User: The target is a 3-hydroxydecanoyl-ACP dehydratase from Cerasicoccus: MNHAIPPISELIPHEPPMILIDRILELSADCVHAETTLQPGALDDNGTGVSSAWSLEIVAQACAALIGQHYRDQGFREGRLIKSSRWTLSTLHLPTAQLLTIHATIEAASDMGIFLFNGELRAGDTCLAEGQLTILAR

The starting design is an 82-residue minibinder: GEKYKFRRVTLEDYPDVIAFIAVWENEDGQWEATAIIVTRDEEDPDLYKVDYVDLEEFFDSPDEIDNDKAAELIEEALKELN

Predicted complex (target, then binder):
Amino acid sequence: MNHAIPPISELIPHEPPMILIDRILELSADCVHAETTLQPGALDDNGTGVSSAWSLEIVAQACAALIGQHYRDQGFREGRLIKSSRWTLSTLHLPTAQLLTIHATIEAASDMGIFLFNGELRAGDTCLAEGQLTILAR
Amino acid sequence: GEKYKFRRVTLEDYPDVIAFIAVWENEDGQWEATAIIVTRDEEDPDLYKVDYVDLEEFFDSPDEIDNDKAAELIEEALKELN
């Protein structure tokens, strides 16, 4: 009875190089757990790491994958980050060549396609970014 | 494909603020933009806070949102954040 988790490329409309999630480890109707390793020189890295503002997009892609897997039958095709609330960063740069983990859970969802997620991005035991994201799906 | 871009924006009048602009093409073929504004947390100096602000303007192409225009929009948004 195991459901294989589809590749992220099948769950969100992004294409390489804008797909920022390497693997999805858990993808239920209310939570997603994913992993990524940012390559040296990727995105805006100039030797000091990727700007931590990219944490918003990284976590939002995991949220969009959850919507794409579990809410597609309600007509939702794609999700867009429209707001963050209390999104805090412990660092200005995300490390490269290091495994990062993403965890997000649905706090609320509406019939109009407004999804509120609690989300975080971690490097091991260190939380790099966390807060709430509002995703509009249509 | 994805038509989404995310870049750093230098703010001459706000040198302590780290800002980015996210731009994307919407369903109507117009371009929208959102500011991402990173500042020091006033209550915890080891943390930074992020404000994600819809700029509420529409453009015909991403070329209309150059670095000077992005800075103008973000600085206007900063004044409204207090």
């Amino acid at each position: 009875m195991n459901h294989a988790i589809p590749p992220i490329s099948e769950l969100i409309p992004h294409e390489p190089p804008m797909i920022l999630i390497d693997r999805i480890l858990e993808l239920s109707a209310d939570c997603v757990h994913a992993e990524t390793t940012l390559q040296p020189g990727a995105l805006d890295d100039n030797g000091t790491g990727v700007s931590s503002a990219w944490s918003l997009e990284i976590v939002a892609q995991a949220c969009a994958a959850l919507i794409g897997q579990h809410y597609r039958d309600q007509g939702f095709r794609e999700g867009r980050l429209i707001k963050s609330s209390r999104w805090t960063l412990s660092t200005l740069h995300l490390p490269t060549a290091q495994l990062l983990t993403i965890h997000a859970t649905i706090e609320a969802a509406s019939d109009m396609g407004i999804f509120l997620f609690n989300g975080e991005l971690r490097a091991g035991d260190t939380c790099l970014a966390e807060g709430q994201l509002t995703i509009l799906a249509r | 494909g994805e038509k989404y871009k995310f870049r750093r924006v230098t703010l001459e009048d706000y040198p302590d603020v780290i800002a980015f602009i996210a731009v994307w093409e919407n369903e109507d073929g117009q371009w929208e933009a959102t500011a991402i504004i990173v500042t020091r947390d006033e209550e915890d100096p080891d943390l930074y806070k992020v404000d994600y602000v819809d700029l509420e303007e529409f453009f015909d192409s991403p070329d209309e949102i150059d670095n000077d225009k992005a800075a103008e929009l973000i600085e206007e948004a900063l004044k409204e954040l207090n």

Where do they meet?

Model: The binder's fourth strand runs along the target, with binder Y48 and V50 making backbone hydrogen bonds to target L89 and W87. Binder Y52 lies against target L56, L81, I82 and K83. Neighbouring strands cover target M18, A53, W54 and L92, and binder E32 forms a salt bridge with target R80. All structures and outcomes here are predictions, with no measured affinities behind them.

User: What does mutating the binder with E2D+E27R do?

Model: It is inferior by the score, so the start remains the running best. Both positions are in loops. D2 gives up a faint contact with target M18, while R27 replaces a like-charge encounter with target E78 by a hydrogen bond to the R77 backbone. That looks helpful, but binder I36 loses target L56 and binder Y52 loses I82, which may outweigh it.

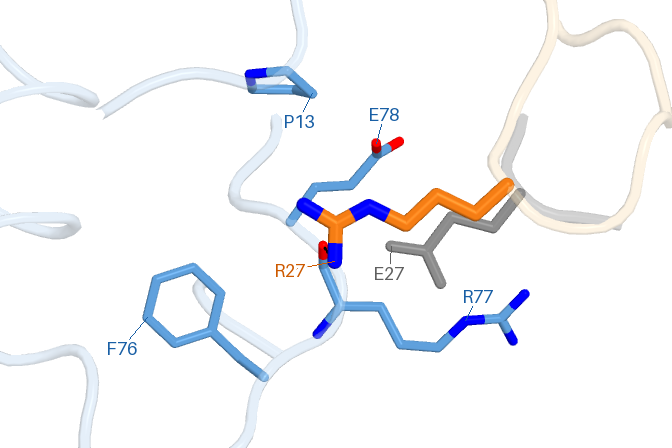
E27R near target R77 and E78, with the old binder laid onto the new pose, the old side chain gray, the new one orange and target residues blue. In every panel, a dashed line is a polar contact in that particular model; a bond that most other predictions lack is treated as absent in the text.

User: And E27F+K49Y?

Model: This design is far inferior by the score. Aromatic rings replace the loop glutamate near target E78 and a fourth-strand lysine that grazes target W87. The complex cannot be modelled reliably, so contacts offer no explanation.

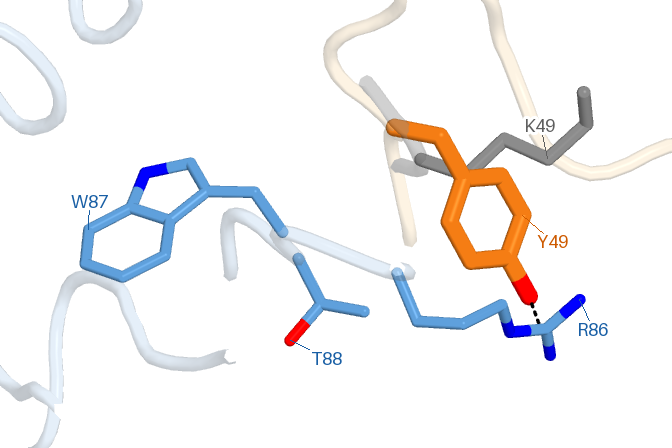
K49Y beside target R86, W87 and T88.

User: How does L47F+Y52F fare?

Model: By the score it is greatly inferior, and the binder's placement is uncertain. In the running best, loop residue L47 rests on target S90, and Y52 hydrogen-bonds to the target L81 backbone. Phenylalanine lacks tyrosine's hydroxyl and is bulkier than leucine, so either mutation could be responsible.

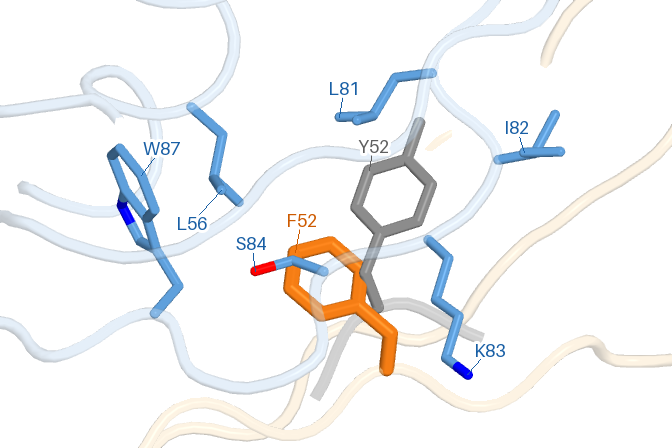
Y52F among target L56, L81, I82 and K83.

User: What about V50A+D54Q?

Model: It is far superior by the score and becomes the running best. Both mutations are on the fourth strand. A50 keeps valine's contacts with target W87 and L89 and adds a backbone hydrogen bond to S84. Q54 brushes target R80 and I82, where aspartate has no steady contact, and binder L47 gains target T88. A smaller residue at 50 may let the strand settle closer, though the two mutations are not separated.

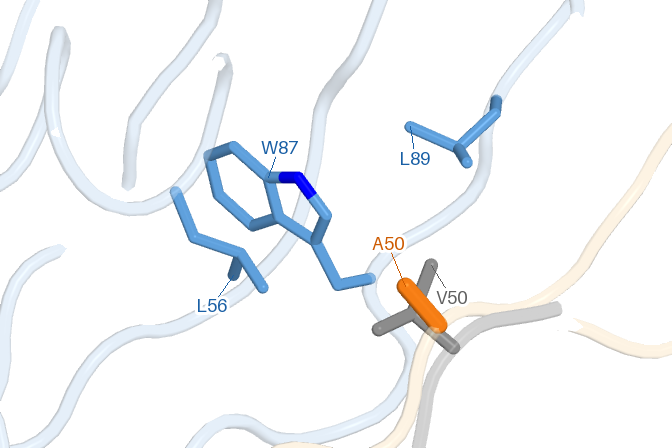
V50A with target L56, W87 and L89.

User: From there, K49F+Y52W?

Model: The pair is inferior by the score. F49 gains contact with target R86 and T88, but W52 loses I82 and the hydrogen bonds to L81 and S84. Binder L47 also leaves target T88 and S90, and binder A50 leaves L89. The larger ring at 52 may disturb how the strand sits.

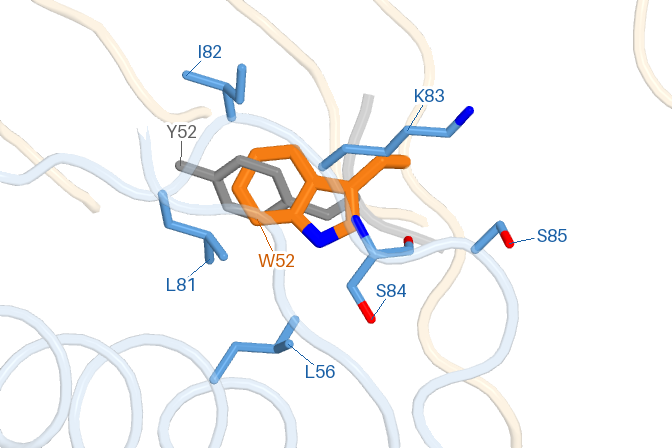
Y52W among target L56, L81, I82, K83 and S84.

User: What happens with Y48H+D51S?

Model: The result is markedly inferior by the score. On the fourth strand, H48 keeps the backbone bond to target L89 and the packing with L89 and L92, but loses T91. Binder position 51 only skims target S84 with either side chain. Such small contact changes do not explain so large a drop.

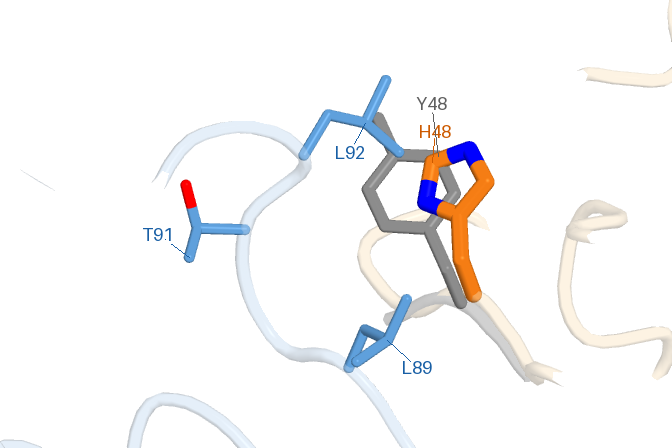
Y48H beside target L89, T91 and L92.

User: And F6L+E27K?

Model: It is level by the score, and the running best stays. L6, on the first strand, touches target W54 as phenylalanine does. K27 forms a salt bridge with target E78, but gives up the one that E27 makes with target R138 in the running best. Trading one charge pair for another may bring little net gain.

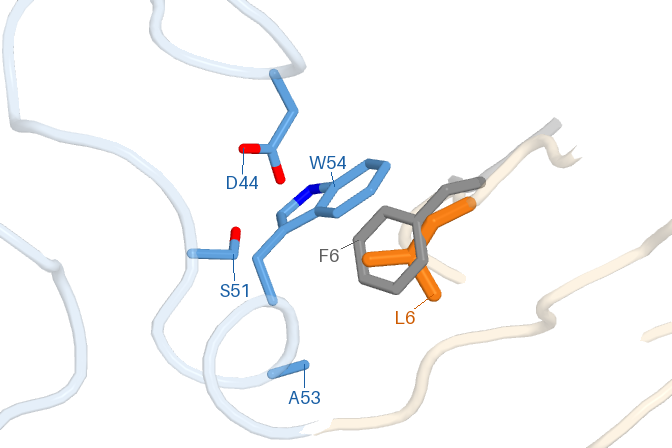
F6L near target A53 and W54.

User: How about Y4F+A50K?

Model: That is far inferior by the score, with no dependable model of the complex. Y4, on the first strand, lies against target M18 in the running best, and A50 faces target W87 and L89. A long, charged lysine probably suits that close, nonpolar spot poorly, although Y4F may contribute.

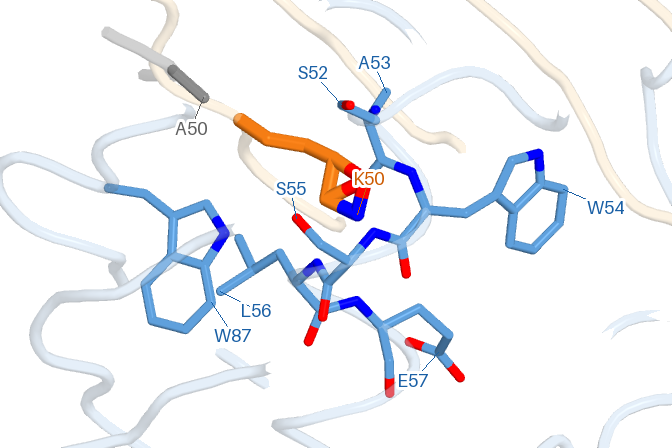
A50K near target A53, L56 and W87.

User: What does I18Y+Y52E give?

Model: A design that is much inferior by the score. Binder Y18, on the second strand, still meets target L92. E52 hydrogen-bonds to target S84 and touches K83, but abandons L56, L81 and I82. Binder A50 loses its S84 bond and L89 contact, and binder Y4 loses target M18. Polar bonds seem a poor substitute for a ring covering this hydrophobic patch.

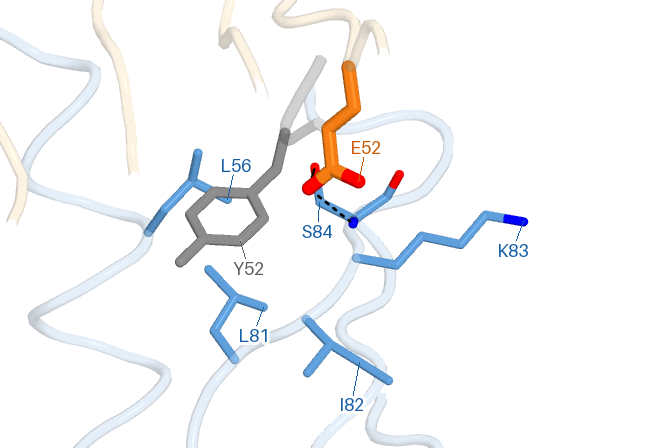
Y52E with target L56, L81, I82, K83 and S84.

User: And F6H+Y48F?

Model: The score is essentially unchanged, so neither is carried forward. H6 still lies against target W54, and F48 keeps all of tyrosine's contacts with target L89, T91 and L92. The hydroxyl at 48 appears dispensable.

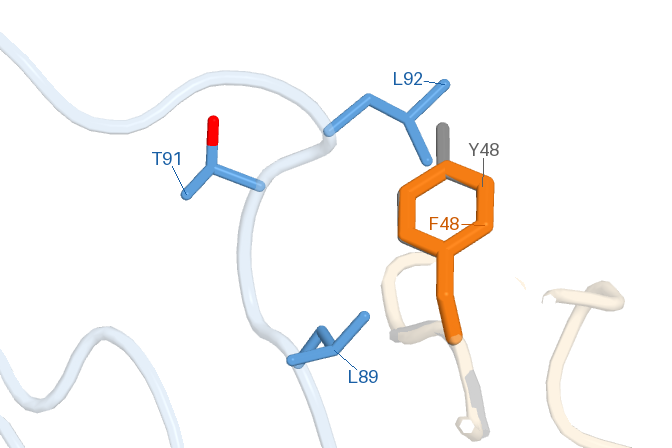
Y48F beside target L89, T91 and L92.

User: What about E32G+L47A?

Model: By the score, it is inferior by a wide margin. G32, on the third strand, loses a light contact with target R80. A47 only grazes target T88 and L89, whereas leucine sits against T88 and S90. Binder Y4 and W24 also lose target M18 and R80, respectively. Lost loop packing and glycine's tendency to loosen a strand are both plausible causes.

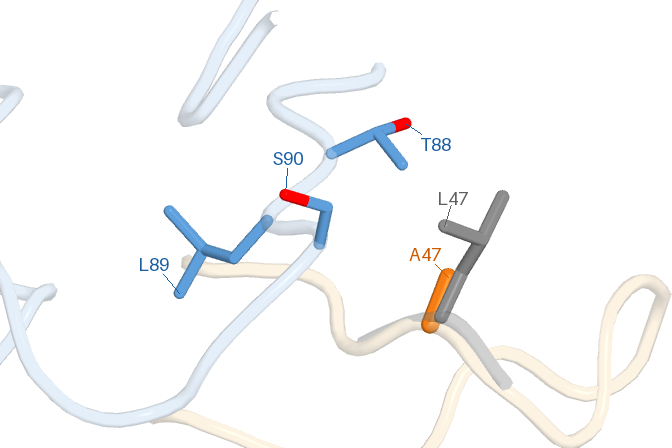
L47A near target T88, L89 and S90.

User: How does F20Y+V53F compare?

Model: It is about equal by the score and is not kept. Y20, on the second strand, retains its packing with target S51 and A53 and adds a hydrogen bond to S51. Binder F53, on the fourth, just reaches target I82, while binder Y52 loses S84. The added hydrogen bond brings no evident net benefit.

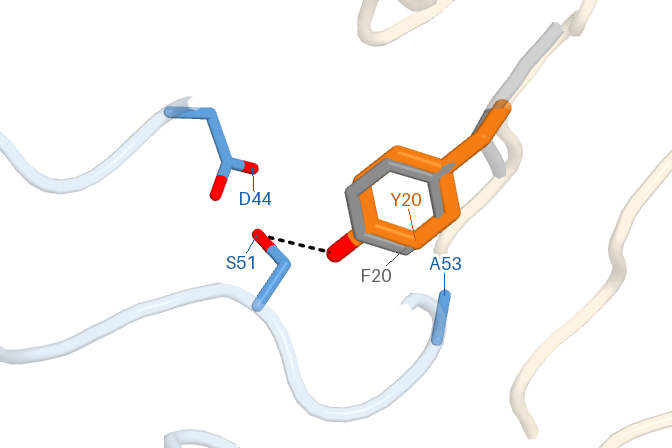
F20Y near target D44, S51 and A53.

User: And E32D+L47E?

Model: This one is far inferior by the score. D32 makes a salt bridge with target R80, but E47 keeps only target T88 and loses S90, and binder Y52 loses its packing with S84. Leucine's size and nonpolar shape may matter at 47, though every substitution there comes with another mutation.

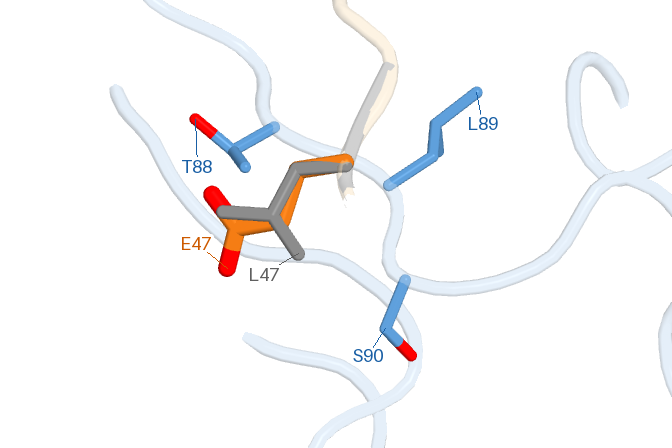
L47E near target T88, L89 and S90.

User: What comes of F20W+Y48N?

Model: It is heavily inferior by the score. W20 touches the same target residues, S51 and A53, and N48 keeps L89 and L92 while losing T91. Tryptophan may be too bulky, or asparagine too polar beside the target's leucines, but the contacts do not settle it.

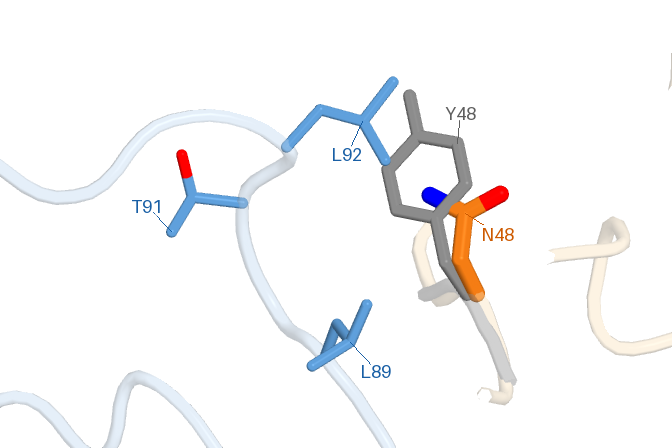
Y48N beside target L89, T91 and L92.

User: How about Y4W+W24R?

Model: The score barely moves, and the running best stands. W4 extends from target M18 to W54 and E57. R24, on the second strand, still lies against target R80 but now puts like charges together. A gain and a penalty may cancel, or both may be small.

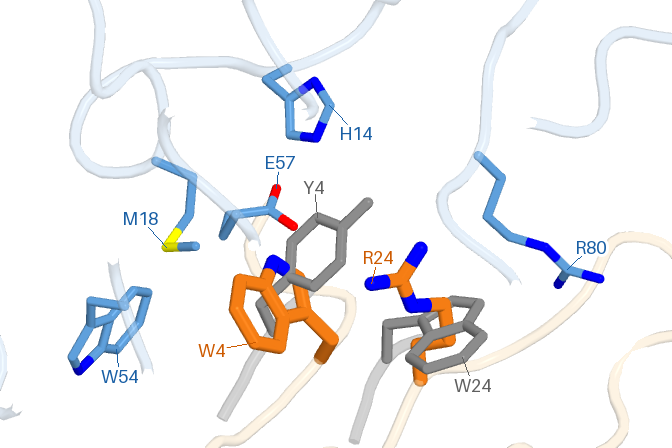
Y4W and W24R with target M18, W54, E57 and R80.

User: And E32Q+Y52F?

Model: Together they are far inferior by the score. Q32 has no steady target contact. F52 keeps target L56, L81, K83 and S84 but loses I82 and the hydrogen bonds to L81 and S84, and binder A50 loses its S84 bond and L89 contact. Both Y52F designs fare badly, suggesting that the hydroxyl helps position this strand, although neither isolates it.

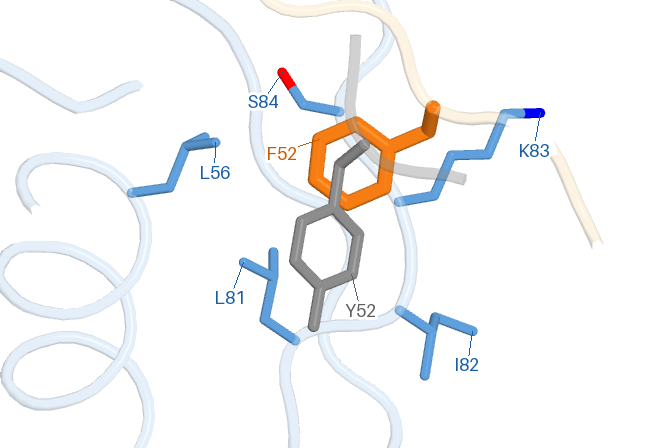
Y52F among target L56, L81, I82, K83 and S84.

User: What does I18W+A50R do?

Model: It is sharply inferior by the score, and no trustworthy pose emerges. Tryptophan replaces the isoleucine against target L92, and arginine replaces the alanine facing W87 and L89. As with lysine, a long, charged side chain probably does not fit at 50, though I18W may add to the problem.

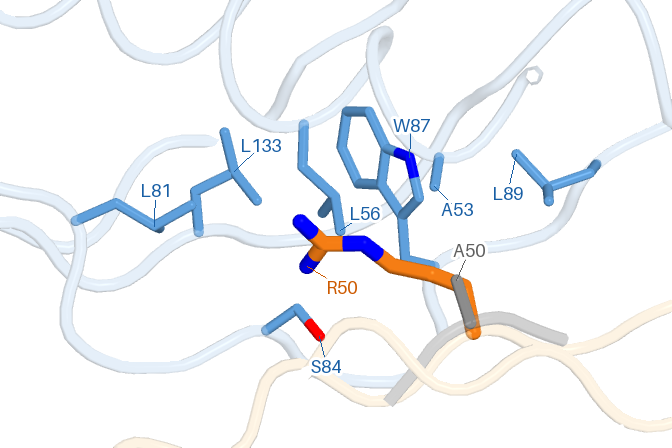
A50R laid onto the earlier design's pose, among target L56, L81, S84, W87 and L89.

User: And F6M+V38I?

Model: This is superior by the score and becomes the running best. M6 keeps target W54 and also reaches A53. I38, on the third strand, keeps target L89 and likewise reaches A53, while binder Y4 gains target E57. Flexible methionine and isoleucine's extra carbon may fill the space around this helical residue more snugly, with neither tested alone.

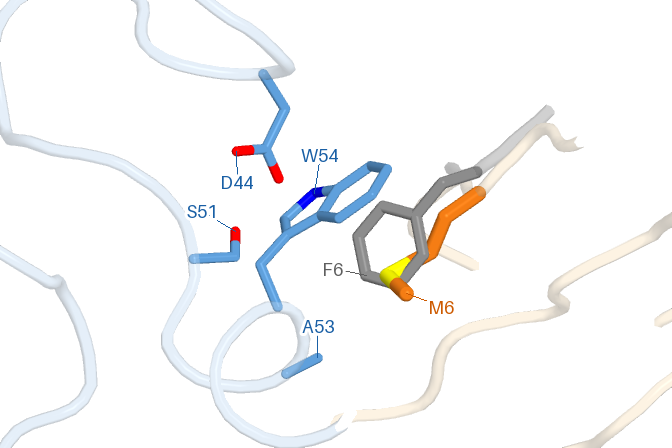
F6M near target A53 and W54.

User: What about Y48H+Q54P?

Model: By the score it is superior, making it the new running best. H48 keeps the backbone bond to target L89 and the packing with L89 and L92 that tyrosine has at this stage. P54 trades a hydrogen bond to target R80 for contact with I82, while binder Y52 loses its packing with S84. Proline may add useful nonpolar contact or stiffen the backbone. Y48H also appears in the much inferior design with D51S, so its effect may depend on context, or the partner mutations may drive both outcomes.

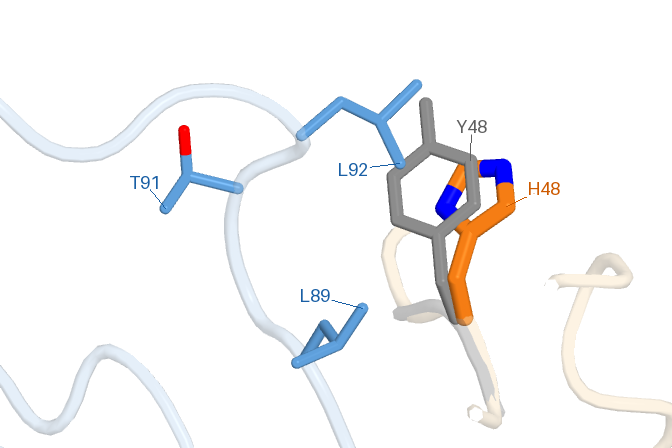
Y48H beside target L89, T91 and L92.

User: Which design is best overall?

Model: The one just described, which differs from the start by F6M+V38I+Y48H+V50A+D54P: GEKYKMRRVTLEDYPDVIAFIAVWENEDGQWEATAIIITRDEEDPDLHKADYVPLEEFFDSPDEIDNDKAAELIEEALKELN

It is far superior to the start by the score, and its interface is predicted with confidence.

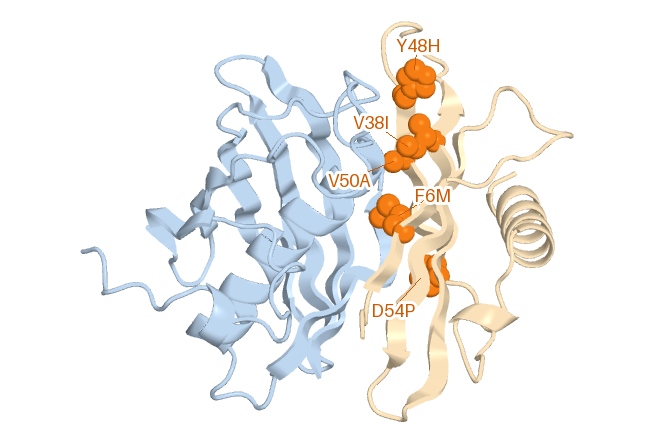
The whole final complex, with the target pale blue, the binder pale orange and the side chains that differ from the start as orange spheres.

User: What does this target want from a binder?

Model: The predictions favor a strand that pairs with target W87 and L89 through the backbones of binder positions 50 and 48. Position 50 does best with small alanine. Position 52 favors tyrosine, covering target L56, L81, I82 and K83, and position 47 favors leucine against T88 and S90. Position 48 can take tyrosine, phenylalanine or, in some settings, histidine.

Around that strand, the favored design has methionine at 6 and isoleucines at 36 and 38 against target A53, isoleucine at 18 against L92, and proline at 54 against I82. Aromatic rings at 4 and 20 cover target M18 and S51, and glutamate at 32 pairs with R80.

The predictions argue against long, charged residues at 50 and against replacing Y52, L47 or E32, although these mutations always come in pairs and individual blame is uncertain. They also discourage pursuing a peripheral salt bridge or hydrogen bond at the expense of close packing along the paired strand.